# Side-chain replacements in a minibinder against a KTSC domain protein

The target was a KTSC domain-containing protein from the Acinetobacter calcoaceticus/baumannii complex. The site considered here comprised several strand residues together with neighbouring helices and loops.

Target sequence: MQQFQINSELIEAVTYDASSYSLYIHFVDRGVIAFQLISANDVNAFLASQDKDIFLKESLMLNSQFRKSIQTRSSIAKSLFQD

Starting minibinder, 72 residues: HPKLVSLAMEVELPNKNGKPESAFFEAEVTSDREATEKALAKLRKDFGSSISESDKKEAVEFVVFFAREEAN

Predicted complex (target, then binder):
Amino acid sequence: MQQFQINSELIEAVTYDASSYSLYIHFVDRGVIAFQLISANDVNAFLASQDKDIFLKESLMLNSQFRKSIQTRSSIAKSLFQD
Amino acid sequence: HPKLVSLAMEVELPNKNGKPESAFFEAEVTSDREATEKALAKLRKDFGSSISESDKKEAVEFVVFFAREEAN
């Protein structure tokens, strides 16, 4: 599992779990979106992009081949307090 | 002609037991209001009372935020 600091306007960091093909986008002021069926090549393309916020919107969000799920900040905080 | 935005994503929220529950939201919408109403209705139908209304509303705002970014 690898984490990359991004610090763009929208994205604080990303985490890639190669064992589950999951890319987690950690947003600056909101929760997390997870993309499934993400290969290491897809992650490399994201990291190599000149504008990662645009790449997120146009190449990840719009691509129907990647399953997407979201968690909100309150959901993450609630999970932490319940453990 | 109204501007159509297609929304398709899975929403995963923890239930009262802390276990994840998922609902798939797919719709074509012409406004933020329509997107909000359809997404909230879908989450209420699929999640029921096991997930709080505030969690559903926050998730809807997140979904609508990405639809707005896509339209711009």

All structures and outcomes described here were computed, and none was measured. Each mutant carried replacements in the binder and was compared with the reference, the best design up to that point.

## 1. Val11, Asp55 and Glu58

Valine 11 to leucine in the first strand, with aspartate 55 to glutamine and glutamate 58 to tyrosine in the second helix, was predicted to weaken binding. Neither design could be placed reliably on the target, so contacts offered no explanation. The start remained the reference.

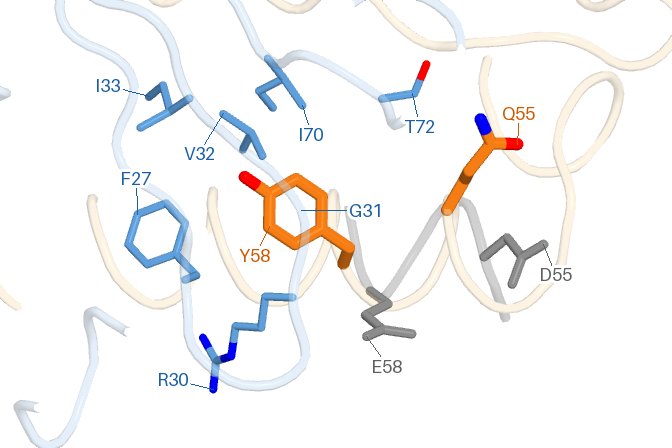
Glutamate 58 to tyrosine and aspartate 55 to glutamine near target Arg30, Ile70 and Thr72, with the old binder overlaid on the new pose (old side chains gray, new orange, target blue). Throughout, dashed lines are the polar contacts of just the one model drawn; the discussion ignores those that don't recur across predictions.

## 2. Phe65

Phenylalanine 65 to methionine, in the second helix, was predicted to be neutral. Exchanging the ring for a flexible nonpolar chain left the binding mode uncertain, and the replacement was not kept.

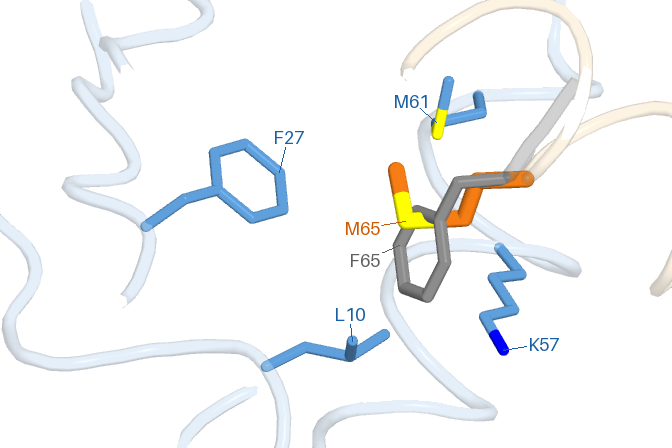
Phenylalanine 65 to methionine near target Leu10, Phe27 and Met61, with the old binder overlaid on the new pose.

## 3. Phe66

One residue along, phenylalanine 66 to tryptophan scored about level with the reference. The larger ring brought no dependable placement either, and the start was retained.

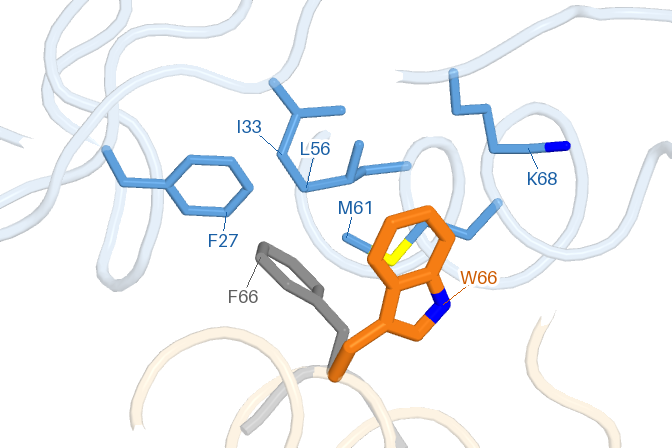
Phenylalanine 66 to tryptophan beside target Phe27, Ile33 and Met61.

## 4. Glu12, Pro14 and Glu69

This mutant combined glutamate 12 to arginine and proline 14 to isoleucine in the strand with glutamate 69 to leucine in the helix. It was predicted to strengthen binding greatly and became the reference.

The model now gave a well-defined complex. Binder Arg12 paired backbone to backbone with target Ile70 and made a backbone hydrogen bond to Ser75. Binder Ile14 lay against target Ser75, Lys78 and Ser79, while Leu69 covered target Leu10 and Met61. Removing proline may have regularized the strand, and leucine probably suited that nonpolar patch better than a carboxylate, but the three contributions could not be separated.

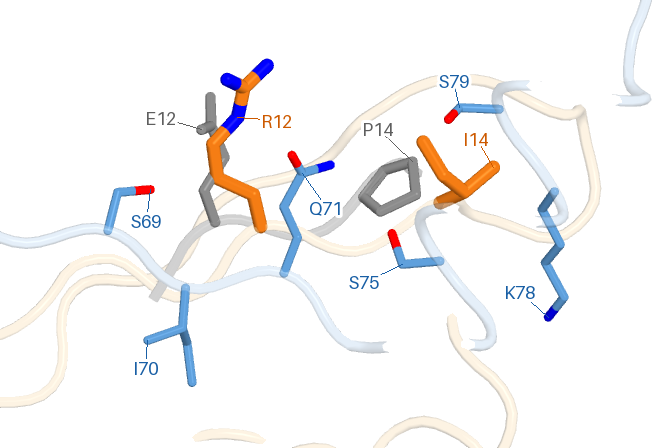
Glutamate 12 to arginine and proline 14 to isoleucine with target Ile70, Ser75, Lys78 and Ser79.

## 5. Phe62, Phe65 and Leu69

Three helix replacements, phenylalanine 62 to tyrosine, phenylalanine 65 to leucine and leucine 69 to aspartate, scored far below the reference. The binder no longer docked convincingly. Both phenylalanines had rested on target Phe27 and Arg30, and the leucine on target Leu10 and Met61. A charge facing that nonpolar pair was a plausible cause, though it was not tested alone.

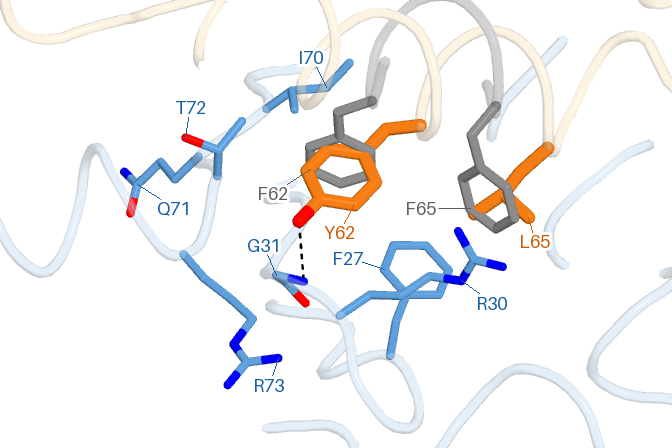
Phenylalanine 62 to tyrosine and phenylalanine 65 to leucine near target Phe27, Arg30 and Ile70.

## 6. His1 and Val63

Histidine 1 to glycine at the amino terminus and valine 63 to isoleucine in the helix were together predicted to be beneficial, and both were carried forward. The valine had only grazed target Ile70, whereas isoleucine, one carbon larger, packed against it. Binder position 1 had no persistent contact in either form, making Ile63 the likelier, though unproven, contributor.

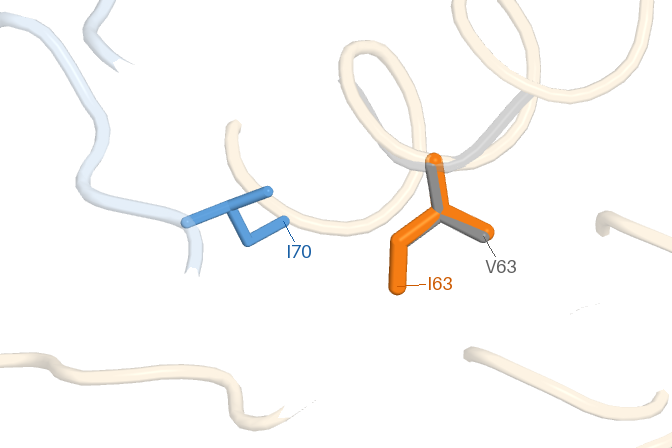
Valine 63 to isoleucine beside target Ile70.

## 7. Arg12

Arginine 12 to lysine, in the strand, was predicted to be neutral and was not adopted. The backbone bonds to target Ile70 and Ser75 survived, as one would expect of main-chain interactions. Lysine added packing on target Gln71, while binder Glu10 lost its hydrogen bond to target Ser69.

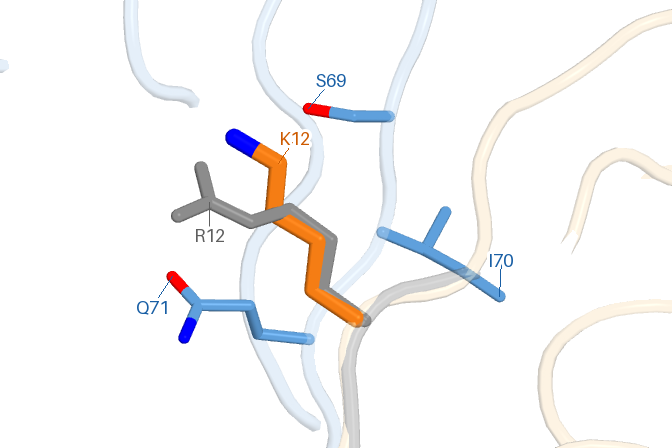
Arginine 12 to lysine with target Ser69, Ile70 and Gln71.

## 8. Glu58

The single helix replacement glutamate 58 to glutamine was predicted to weaken binding sharply. Glutamate had hydrogen-bonded to target Ser74 and to the backbone of Arg73 and Ser74. Glutamine kept the Ser74 bonds and gained one to target Thr72, but lost the bond to Arg73; binder Asp55 also picked up target Ser74. With so much bonding preserved, the penalty suggested that the charge mattered, a carboxylate being a better partner for adjacent backbone NH groups than a neutral amide.

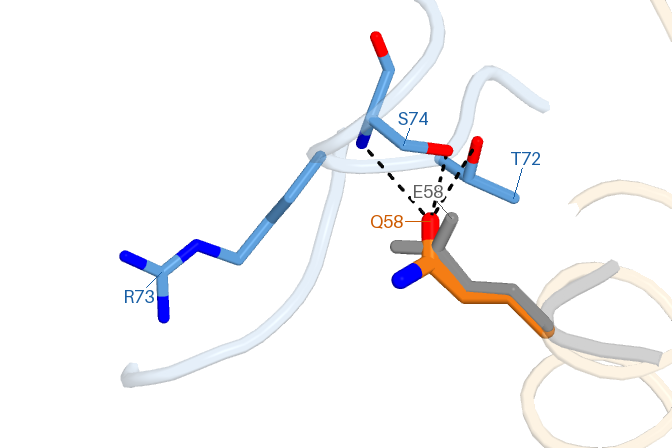
Glutamate 58 to glutamine with target Thr72, Arg73 and Ser74.

## 9. Met9, Leu13 and Glu70

Methionine 9 to phenylalanine and leucine 13 to lysine in the strand, plus glutamate 70 to valine in the helix, scored far below the reference. The replaced residues kept much the same partners. Elsewhere, binder Arg12 gained backbone bonds to target Thr72, but binder Asp55 lost its salt bridge to target Lys78, and Glu58 its bond to the target Ser74 backbone. That polar disruption may have been the cost, although it could not be traced to one replacement.

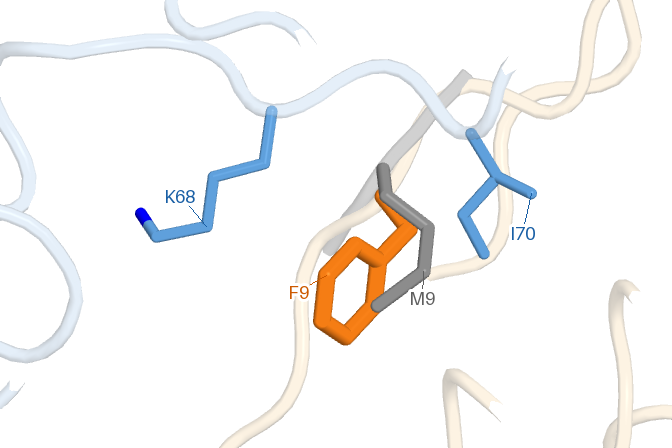
Methionine 9 to phenylalanine beside target Lys68 and Ile70.

## 10. Asp55, Ala59 and Phe66

Along the helix, aspartate 55 to glutamate, alanine 59 to glutamine and phenylalanine 66 to leucine were jointly predicted to be strongly deleterious. The longer Glu55 lost the salt bridge to target Lys78 and merely brushed Ser74. Binder Gln59 pressed on target Thr72, which alanine had scarcely reached, and Leu66 exchanged target Ile33 for Phe27. The broken ion pair and crowding near Thr72 were both possible causes.

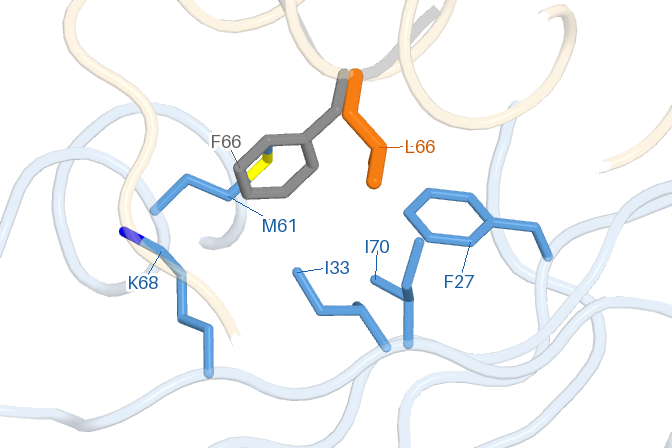
Phenylalanine 66 to leucine in the triple mutant, with target Phe27, Ile33 and Met61.

## 11. Phe66

On its own, phenylalanine 66 to leucine was predicted to strengthen binding, and this mutant became the reference. Leucine kept target Met61 and again exchanged Ile33 for Phe27. Binder Leu69 now also reached Phe27, although Glu10 lost its bond to target Ser69. The smaller side chain perhaps let the helix settle more snugly. By inference, the preceding mutant had suffered from its changes at position 55, 59 or both.

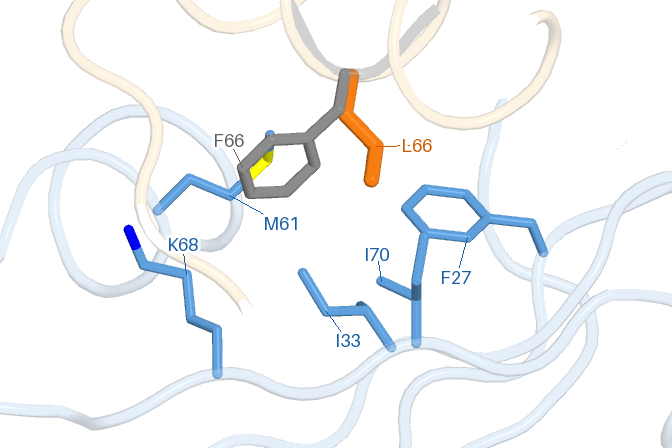
Phenylalanine 66 to leucine alone, with target Phe27, Ile33 and Met61.

## 12. Glu61, Phe62 and Glu70

With glutamate 61 to glutamine, phenylalanine 62 to valine and glutamate 70 to lysine in its helix, the binder scored far below the reference. Valine retained target Phe27, Gly31 and Ile70 but lost Arg30, Val32 and Gln71. Binder Lys70 gave up the packing on target Met61 and Leu62, and Gln61 a marginal contact with target Arg30. Backbone pairing between binder Glu10 and target Lys68 also went, so the penalty probably reflected several losses.

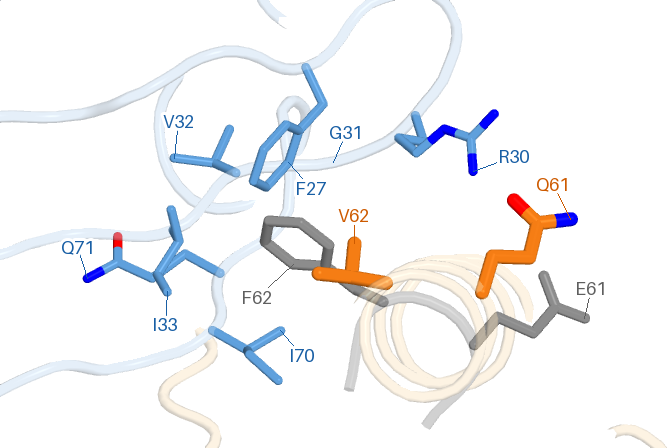
Phenylalanine 62 to valine and glutamate 61 to glutamine near target Phe27, Arg30, Val32 and Ile70.

## 13. Phe62, Leu69 and Glu70

Phenylalanine 62 to tyrosine, leucine 69 to phenylalanine and glutamate 70 to proline, all helical, were predicted to be deleterious as a set. Tyrosine added hydrogen bonds to the backbone of target Val32 and Ile33, and Phe69 reached target Leu56. However, Pro70 lost target Met61, and binder Ile63 came away from target Ile70. Proline's poor fit in a helix, or the cost of burying a hydroxyl, may have outweighed the added contacts.

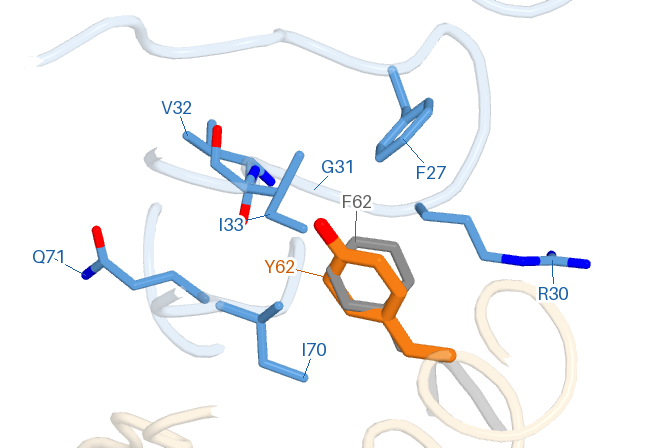
Phenylalanine 62 to tyrosine with target Phe27, Val32, Ile33 and Ile70.

## 14. Leu4, Ala8 and Met9

Leucine 4 to arginine in a loop, with alanine 8 to proline and methionine 9 to leucine in the strand, was predicted to weaken binding substantially. The contacts did not explain this, since Leu9 still lay on target Lys68 and Ile70 and the other two positions remained peripheral. Proline, lacking a backbone NH, might have disturbed the strand.

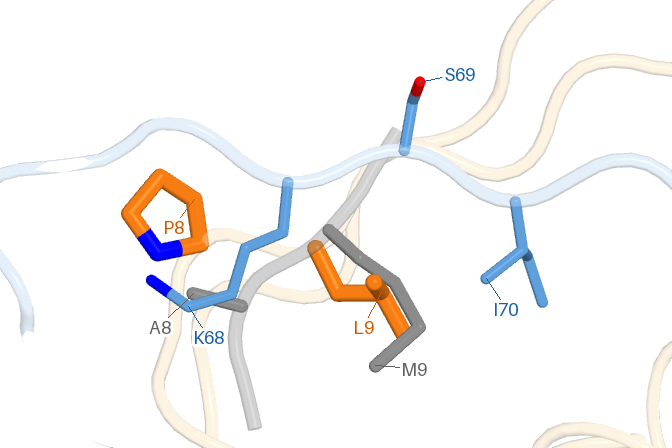
Methionine 9 to leucine and alanine 8 to proline beside target Lys68, Ser69 and Ile70.

## 15. Phe62 and Ile63

Enlarging two helix residues, phenylalanine 62 to tryptophan and isoleucine 63 to tyrosine, gave a mutant that scored far below the reference. Tryptophan kept most of the old ring's partners, but Tyr63 lost target Ile70. Binder Arg12, Asp55 and Glu58 also lost bonds to target Ser75, Lys78 and Ser74, respectively, suggesting that the bulk had shifted the binder.

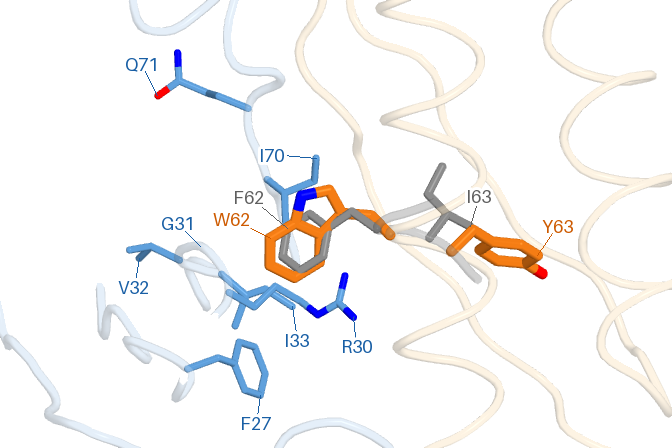
Phenylalanine 62 to tryptophan and isoleucine 63 to tyrosine near target Phe27, Val32 and Ile70.

## 16. Leu13 and Ala59

Leucine 13 to glutamate in the strand and alanine 59 to arginine in the helix were predicted to be strongly deleterious together. Both new residues lay against target Thr72, while binder Glu58 lost its packing there and its bond to the target Ser74 backbone. Binder Arg12 lost its bond to target Ser75 as well. Crowding around Thr72 may have outweighed a new salt bridge between binder Glu70 and target Lys68.

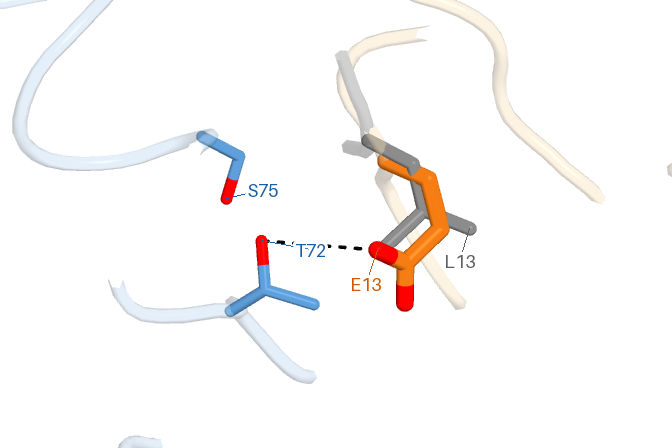
Leucine 13 to glutamate with target Thr72 and Ser75.

## The best design and what the target favored

Mutant 11 was the best overall, scoring far above the start with a confidently predicted interface. It carried Gly1, Arg12, Ile14, Ile63, Leu66 and Leu69.

Final sequence: GPKLVSLAMEVRLINKNGKPESAFFEAEVTSDREATEKALAKLRKDFGSSISESDKKEAVEFIVFLARLEAN

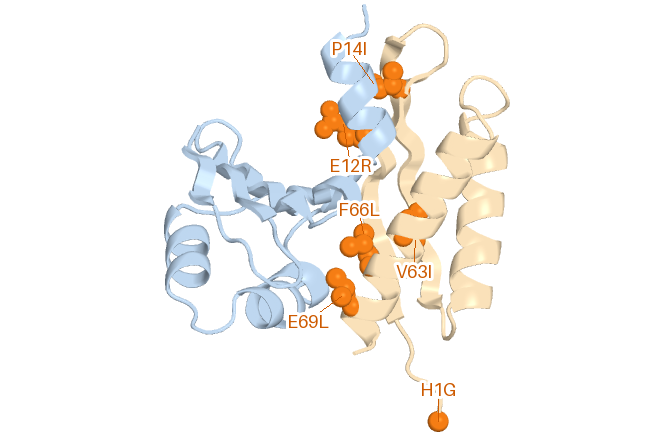
The final complex, with the target pale blue, the binder pale orange and side chains that differ from the start as orange spheres.

The predictions favored a binder strand paired through the backbone of residues 10 and 12 with target Lys68 and Ile70, with arginine or lysine about equally suitable at 12. The binder's nonpolar Met9, Val11, Leu13 and Ile14 supplied packing alongside.

On the binder helix, they favored Phe62 spanning target Phe27 and Ile70, with Phe65 beside it, Ile63 on target Ile70, and leucines at 66 and 69 over target Phe27 and Met61. Binder Glu70 extended the packing to target Leu62. The polar end appeared to prefer precisely placed carboxylates: Glu58 at target Ser74, where even glutamine was costly, and, less certainly, Asp55 opposite target Lys78.

The predictions disfavored bulky residues at binder position 59, departures from phenylalanine at 62, tyrosine at 63, charges at 13 or 69, and prolines in the contacting strand or helix, although each of these was seen only in combination with other replacements.